# Fitting a nanobody to a bacterial UPF0311 protein

How does a binder grip a surface that is partly greasy and partly charged? This site on the bacterial UPF0311 protein A3D94_09180 sets a helix bearing tryptophan and glutamate beside arginine-bearing strands. Every structure and effect described here comes from computer prediction, not measurement.

Target sequence: MTDPTLRSSHLFTLTLEVDPNMTDLGETPYGRRRIATVTGGSFEGEELRGSVLPSPGGDWLLLRRDGILQLDVRLTLRTDDGHLVYMSYRGMRHGPAWVIEQLNKGEKVDPSQYYFRSTPWFETSSDKYRFLNRIVCVATGRREPTGPVYEVFQIL

Starting nanobody: DVQLVESGGGLVQAGGSLRLSCAASGFTENNYDSYWGRQAPGKGREWVSGIIADSSFTAYASSVKGRFTISRDNAKNTLYLQMNNLKPEDTALYYCARADVIDYGGVETYWGQGTQVTVSS

Folding the sequences together gives this model.
């Protein structure tokens, strides 16, 4: 065997709608804490698709002193055929200072220029989608003008 | 007193080469991400090329990729831009910038005054 590889399969693309009016706790001993409300969204993939419920959902962001943005997100998904799925993920975003400057100004930036990665987890009582309880996932993220977008992959 | 001073600009014929330098002074011994930008007459600022503090990653605007090379000499506290196969559309005021990601994801950016590059056909 040459170098080990990680096999993965695309699960869905997740698009979030986020209220731009965040709750800002300011500087705490852990860093600067901001809380964003997820107001909706959609997901689309080969095996499942649907919407993100507007409540409850949020991102408990931590801006670290070293400039890394940590994400801590909890969402409820509803499939187009009516099944409910709990999704949670932690992640981080960082990059070169000129890239972070552009992102802070709300500019669209090529996702290859920054690091935006997360580890989604799923939980559901659905018989049809129960495989979600048995997989480990990774995701790449990007910032679009409308909000964050994630490409979610299951590890095979 | 922090200062960034560009040099190496001038008049050059199309197809020619120039090497720009950006000397930094007055900064502490912190590592900084750095980049080159340019501003053509009557146009806004355009990001050209960047290099992160440890030099392990460089990036280029599509208009200069393959022709320009950014490099950094931390011992001399100097940023370079090697510009090859210059075109008339490369004519601009070239400026360097040093950026630091400060506490809580803010960015503090320092700019030089620029050096003029003029490419004639």
């Amino acid at each position: 065997m040459t170098d080990p590889t990680l096999r993965s399969s695309h699960l869905f693309t997740l698009t979030l709608e986020v209220d731009p009016n965040m709750t800002d706790l300011g500087e705490t001993p852990y860093g600067r804490r901001r809380i964003a409300t997820v107001t909706g969204g959609s997901f689309e993939g080969e095996e499942l698709r649907g919407s993100v419920l507007p409540s409850p959902g949020g991102d408990w962001l931590l801006l670290r002193r070293d400039g890394i943005l940590q994400l801590d997100v909890r969402l409820t998904l509803r499939t187009d055929d009516g099944h409910l799925v709990y999704m949670s993920y932690r992640g981080m975003r960082h990059g070169p200072a000129w890239v972070i400057e552009q992102l802070n100004k709300g500019e669209k930036v090529d996702p290859s220029q920054y690091y935006f990665r997360s580890t989604p987890w799923f939980e559901t009582s659905s018989d049809k989608y129960r495989f979600l309880n048995r997989i480990v996932c990774v995701a790449t993220g990007r910032r679009e003008p409308t909000g964050p977008v994630y490409e979610v992959f299951q590890i095979l | 007193d922090v200062q960034l001073v560009e040099s190496g600009g001038g008049l050059v014929q199309a197809g020619g080469s120039l090497r720009l330098s950006c000397a930094a002074s007055g900064f502490t011994e912190n590592n900084y991400d750095s980049y080159w930008g340019r501003q053509a007459p009557g146009k806004g600022r355009e990001w050209v090329s960047g290099i992160i503090a440890d030099s392990s990653f460089t990036a280029y605007a599509s208009s200069v990729k393959g022709r320009f090379t950014i490099s950094r000499d931390n011992a001399k506290n100097t940023l370079y831009l090697q510009m090859n196969n210059l075109k008339p559309e490369d004519t601009a005021l070239y400026y360097c910038a040093r950026a630091d990601v400060i506490d809580y994801g803010g960015v503090e950016t320092y700019w030089g005054q620029g050096t003029q590059v003029t490419v004639s056909s």

Numbering runs sequentially along each chain, not by an antibody scheme. Each round mutates the working design, the best nanobody so far, and only improvements are carried forward.

## I52L

The binder's Ile52, in CDR2, rests against target Pro96 and Trp98. Does leucine make a stronger binder or a weaker one?

Neither; predicted binding is equivalent, so isoleucine stays. Leucine meets the same residues, suggesting that either hydrophobic shape fits.

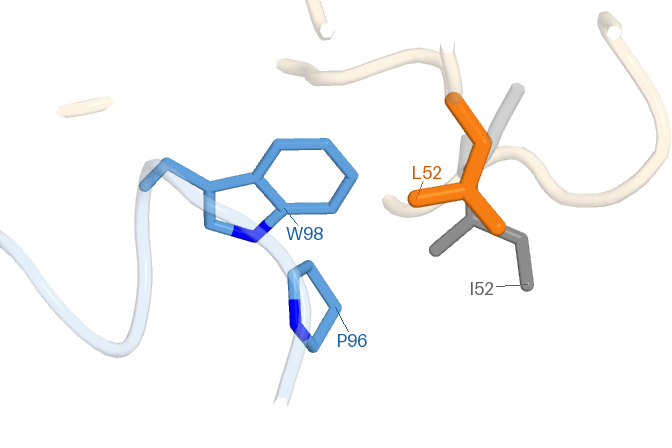
I52L beside target Pro96 and Trp98, with the old side chain gray, the new one orange and target residues blue. These views use one predicted model apiece and draw its polar contacts as dashes; a bond that most other predictions lack is treated as absent in the text.

## Y35S

In CDR1, the binder's Tyr35 lies against target Trp98 and hydrogen-bonds to target Glu101. Does serine damage binding?

It does; predicted binding suffers. No reliable pose emerges, but serine is probably too short to reach either partner.

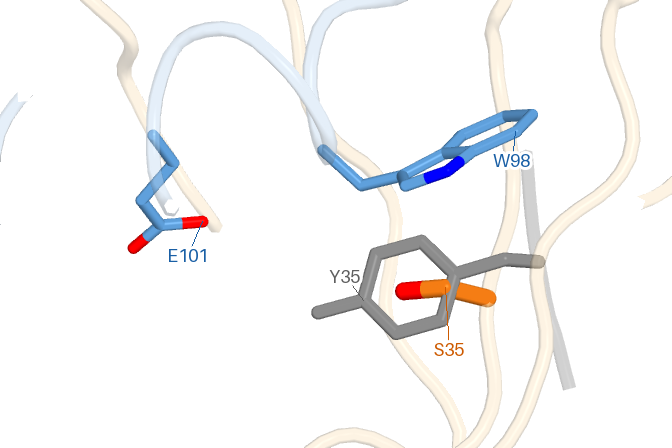
Y35S with target Trp98 and Glu101.

## Y35E

Glutamate now replaces that same tyrosine, the neighbour of target Trp98 and Glu101. How does this mutation rate?

Most likely harmful to predicted binding. The pose is again uncertain. Like serine, glutamate lacks the aromatic ring, and it may also repel target Glu101.

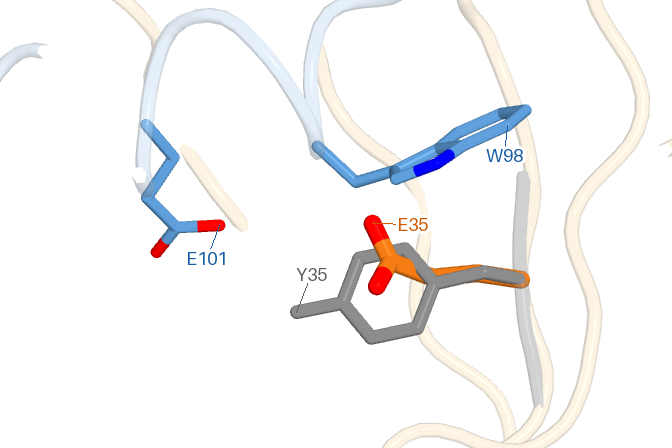
Y35E laid onto the earlier pose, with target Trp98 and Glu101.

## I102T

The binder's Ile102, in CDR3, only grazes target Arg65 and Gly67. What does threonine do to complex formation?

It is predicted to leave it unaffected. Threonine brushes target Arg64 and Gly67, so a fully hydrophobic side chain seems unnecessary here.

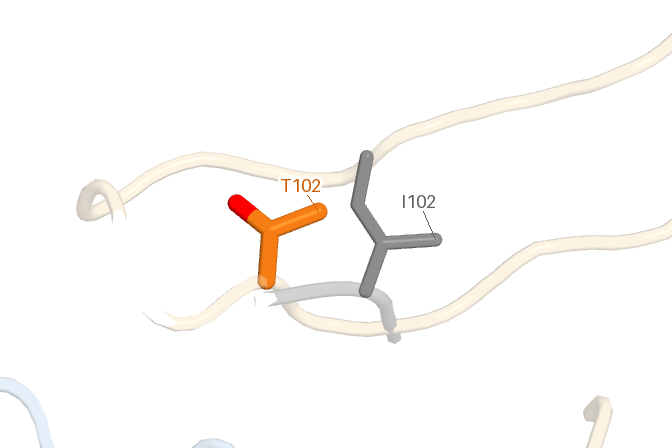
I102T, with no target residue close enough to draw.

## D33I

The binder's Asp33, in CDR1, sits against target Ala97 and Trp98 and hydrogen-bonds to that alanine's backbone. Is isoleucine good or bad for binding?

Bad, by prediction, and the variant cannot be placed with confidence. Isoleucine's side chain cannot hydrogen-bond, so it probably removes an anchor at the start of the target helix.

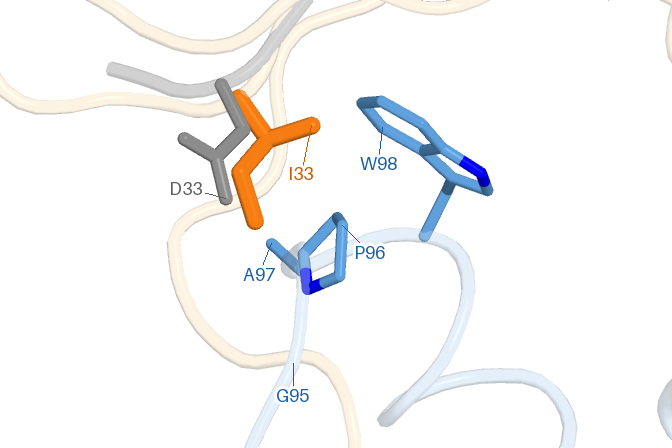
D33I laid onto the earlier pose, with target Gly95, Pro96, Ala97 and Trp98.

## S34A

The binder's Ser34, in CDR1, has only glancing contact with target Trp98. Is the alanine variant a stronger binder or a weaker one?

A stronger one, as modelled, and S34A joins the working design. Alanine itself still hardly meets the target, but binder Phe57, Ala59 and Ala99 gain contacts with target Trp98, Gln113 and Ala97, respectively. The benefit may be indirect, through better seating of the loops.

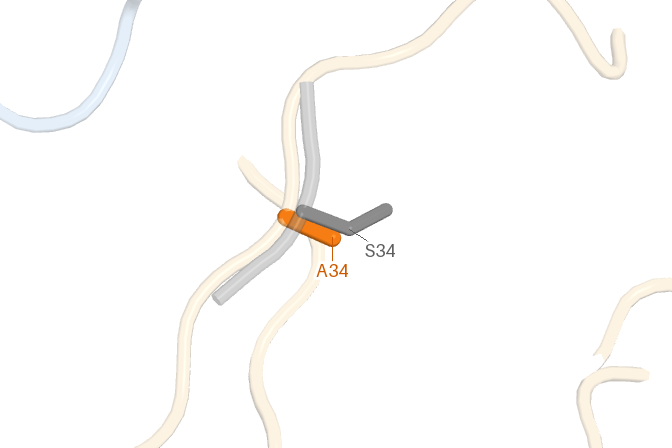
S34A, with no target residue within drawing range.

## G105F

The backbone of binder Gly105, in CDR3, hydrogen-bonds to target Asn104. Does phenylalanine hurt binding?

Yes, computed binding weakens. The hydrogen bond survives and the ring reaches target Met22 and Arg143, but the pose shifts. Binder Asp103 switches its salt bridge from target Arg65 to Arg34, while binder Ala59 and Ala99 lose their contacts. Accommodating the ring apparently costs more than it returns.

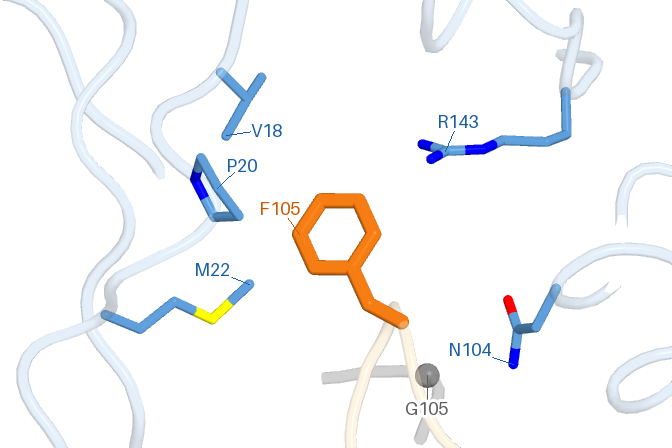
G105F, with the old binder laid onto the new pose, near target Met22, Asn104 and Arg143.

## D100K

The binder's Asp100, in CDR3, just brushes target Ala97. How does reversing its charge with lysine rate?

Most likely beneficial to predicted binding, so D100K is kept. Lysine also just brushes that alanine. Binder Val101 gains contact with target Gly67, while binder Ala99 loses target Ala97. This exchange does not clearly explain the gain.

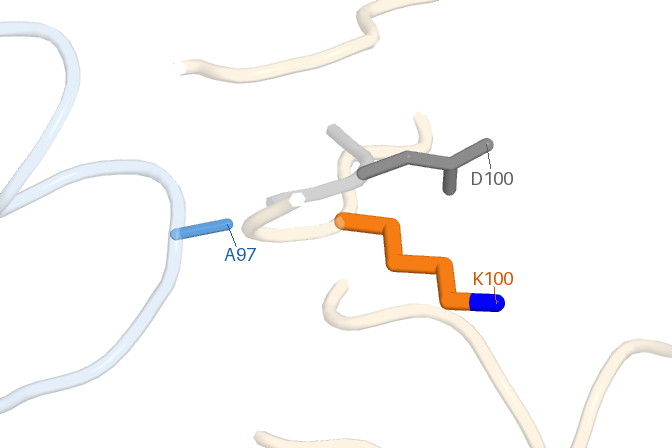
D100K beside target Ala97.

## G50L

The binder's Gly50, in CDR2, lies just within reach of target Trp98. How does leucine affect complex formation?

Complex formation is predicted to be strongly disfavoured, and no dependable pose is found. Glycine probably leaves room for the target's tryptophan, which leucine would crowd out.

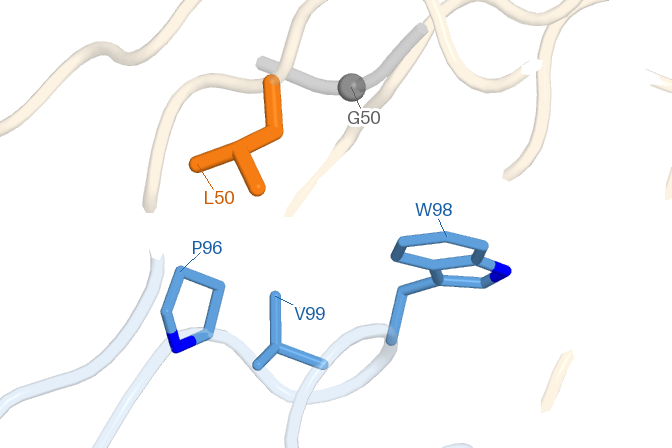
G50L with target Pro96, Trp98 and Val99.

## S55G

The binder's Ser55, in CDR2, has no lasting contact with the target. Is glycine good or bad for binding?

Neither, according to the prediction. Glycine makes no consistent contact either, so there is probably little at stake.

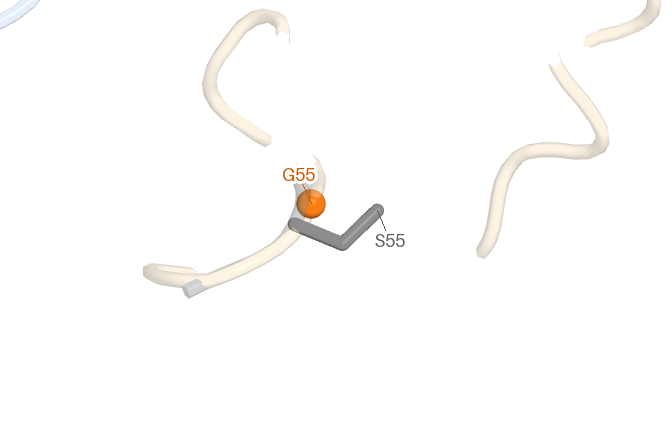
S55G, with no target residue near enough to show.

## F57T

The binder's Phe57, in CDR2, covers target Pro96, Trp98 and Gln113. Does threonine give a stronger binder or a weaker one?

A weaker one is expected. Threonine keeps no steady hold on the target, and binder Ala59 loses target Gln113. A small side chain seems unable to span this patch.

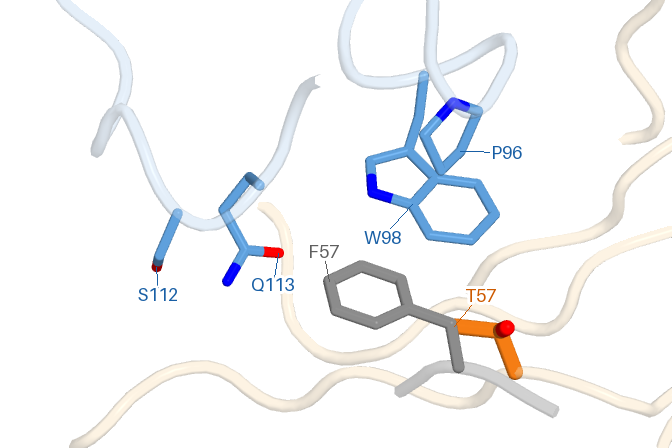
F57T with target Pro96, Trp98, Ser112 and Gln113.

## Y104L

In CDR3, the binder's Tyr104 nestles among target Glu27, Gly31, Arg32, Leu63, Arg64 and Arg65. It hydrogen-bonds to target Arg65 and, backbone to backbone, to target Arg64. Does leucine damage binding?

It does; modelled binding suffers. Leucine touches only target Glu27 and Arg32, the hydrogen bonds disappear, and binder Phe57 and Ala59 lose target Gln113. A broad, flat ring probably seats the loop better.

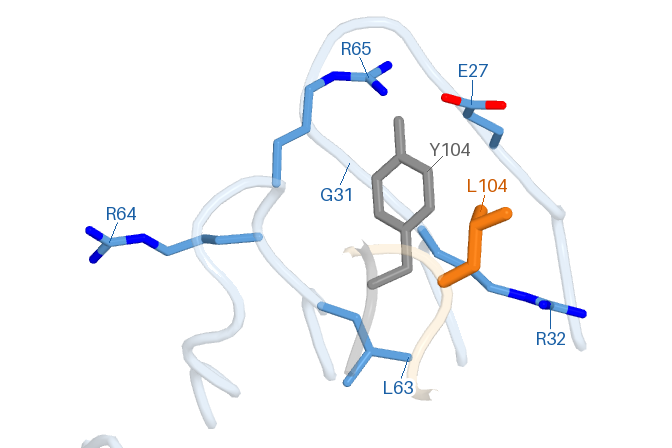
Y104L with target Glu27, Gly31, Arg32, Leu63, Arg64 and Arg65.

## D103K

In the working design, CDR3's Asp103 only skims target Arg64 and Arg65. How does lysine rate here?

Probably beneficial, the prediction says, and D103K is carried forward. Lysine lies against target Arg65. Charge pairing cannot explain this, since both are positive, but their long hydrocarbon stems may pack together.

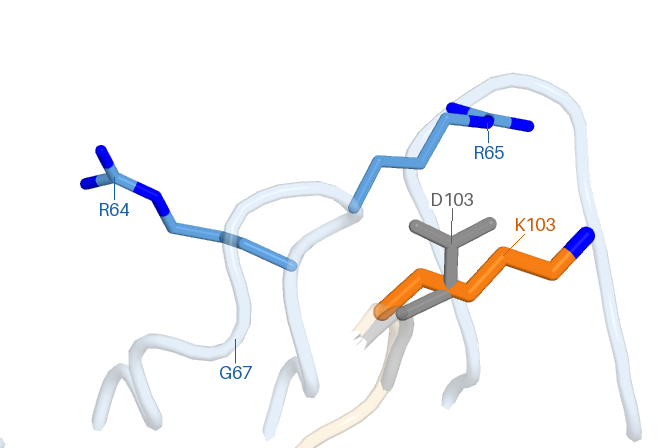
D103K with target Arg64, Arg65 and Gly67.

## I102L

The binder's Ile102 now grazes only target Gly67. What does leucine do to complex formation?

It is predicted to disfavour it. Leucine makes the same faint contact, so the interface offers no explanation. Isoleucine and the tolerated threonine both branch at the beta carbon, which may help shape CDR3.

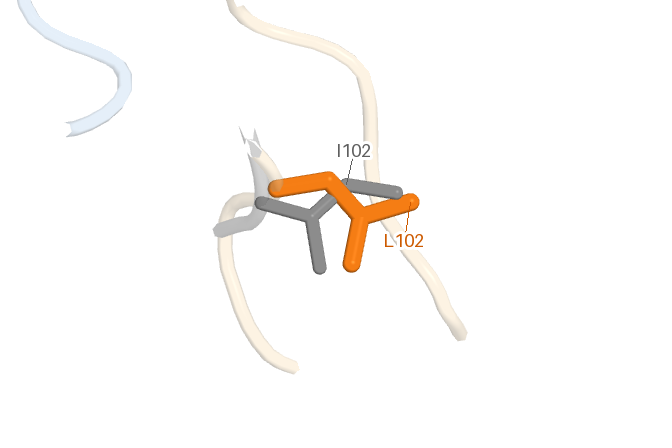
I102L, with no target residue close enough to draw.

## I102N

The binder's Ile102, still at the fringe of target Gly67, becomes asparagine. Is that good or bad for binding?

Very bad, as computed. Asparagine skims target Leu63, and contacts change elsewhere. Binder Tyr104 and Val107 pick up target Arg34 and Ala97, respectively, but binder Tyr35 loses its hydrogen bond to target Glu101, and binder Ile52 and Phe57 leave target Trp98. Asparagine also lacks beta branching, and may let the loop rearrange.

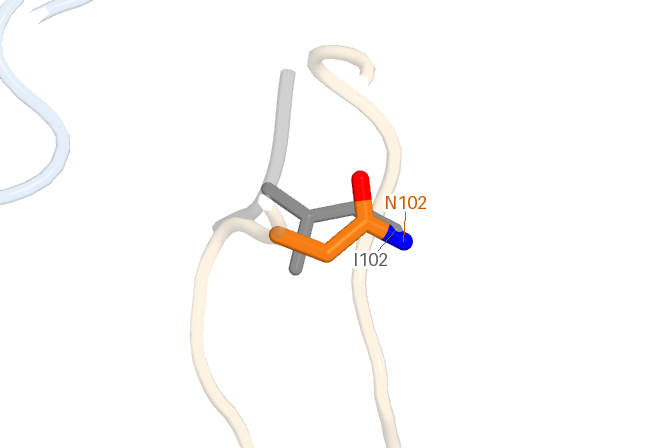
I102N, with the old binder laid onto the new pose and no target residue in range.

## Y104F

The binder's Tyr104 spans target Glu27, Gly31, Arg32 and Leu63 through Arg65. Does phenylalanine, which lacks its hydroxyl, make a stronger binder or a weaker one?

Neither; it is predicted to bind about equally, and tyrosine stays. The hydrogen bond to target Arg65 goes, but the packing and backbone pairing remain. The ring appears to matter more than the hydroxyl.

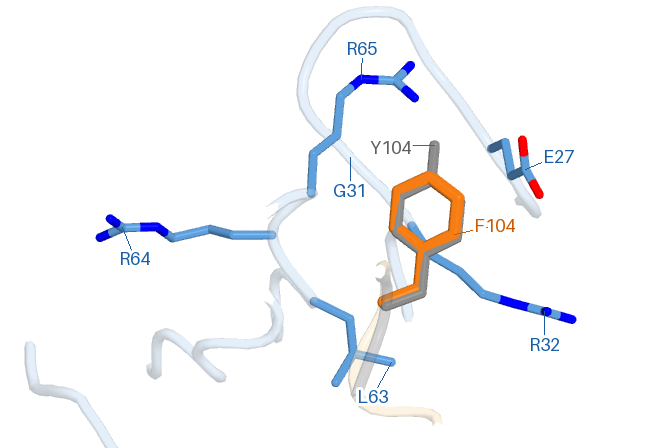
Y104F with target Glu27, Gly31, Arg32, Leu63, Arg64 and Arg65.

## I52L revisited

The binder's Ile52 still rests on target Pro96 and Trp98. Does leucine damage binding now that S34A, D100K and D103K are present?

It doesn't; predicted binding holds steady. Leucine again keeps the same contacts, probably because it is similar in size and greasiness.

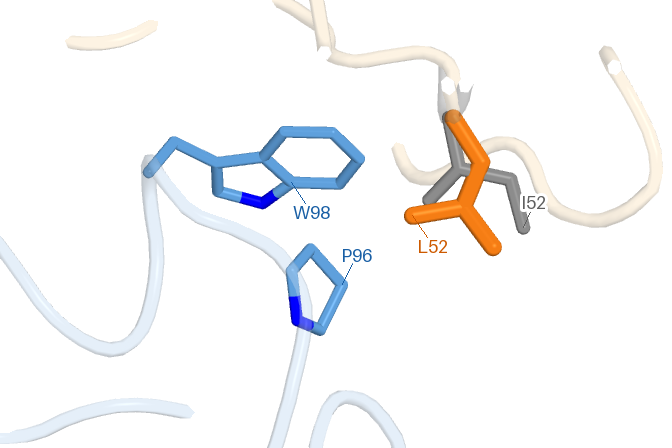
I52L beside target Pro96 and Trp98.

## F57H

The binder's Phe57 lies across target Pro96, Trp98 and Gln113. How does histidine rate as its replacement?

Most likely harmful to modelled binding. Histidine merely grazes target Pro96 and Gln113, and binder Ala59 loses that glutamine. Together with F57T, this suggests that the patch prefers a large, nonpolar ring.

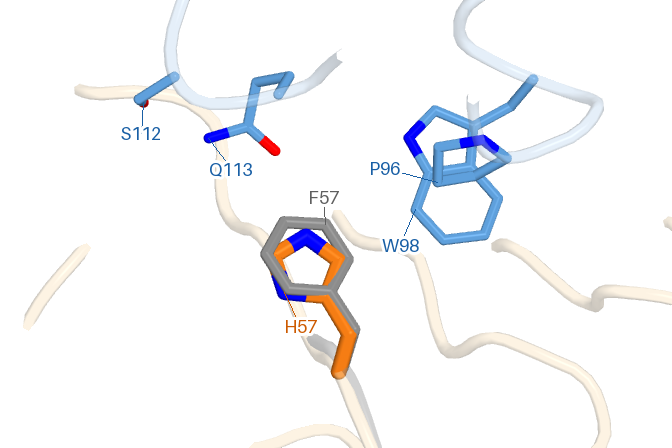
F57H with target Pro96, Trp98, Ser112 and Gln113.

## Which design ranks highest?

The nanobody carrying S34A, D100K and D103K does, and it is predicted to bind far better than the start.

Its sequence: DVQLVESGGGLVQAGGSLRLSCAASGFTENNYDAYWGRQAPGKGREWVSGIIADSSFTAYASSVKGRFTISRDNAKNTLYLQMNNLKPEDTALYYCARAKVIKYGGVETYWGQGTQVTVSS

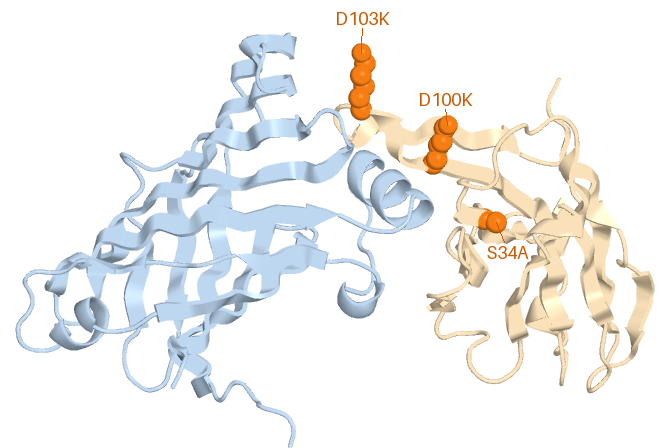
The whole final complex, target pale blue and binder pale orange, with the side chains changed by S34A, D100K and D103K as orange spheres.

## What does this target want from a binder?

The predictions favour a hydrophobic cradle for target Trp98, built from binder Tyr35, Trp47, Phe57 and isoleucine or leucine at 52, with Gly50 apparently leaving room. Polar anchors flank it: binder Asp33 bonds to the backbone of target Ala97, and binder Tyr35 and Thr109 to target Glu101. Binder Val101 and Val107 add packing along the helix.

Against the target's strands, they favour tyrosine or phenylalanine at binder position 104. They also prefer alanine at binder position 34, lysine at 100 and 103, and a beta-branched residue at 102, although these make little direct contact.

In the binder, the predictions argue against bulk at 50 or 105, a hydrophobic replacement for Asp33, leucine or asparagine at 102, histidine at 57, and giving up the rings at 35, 57 or 104.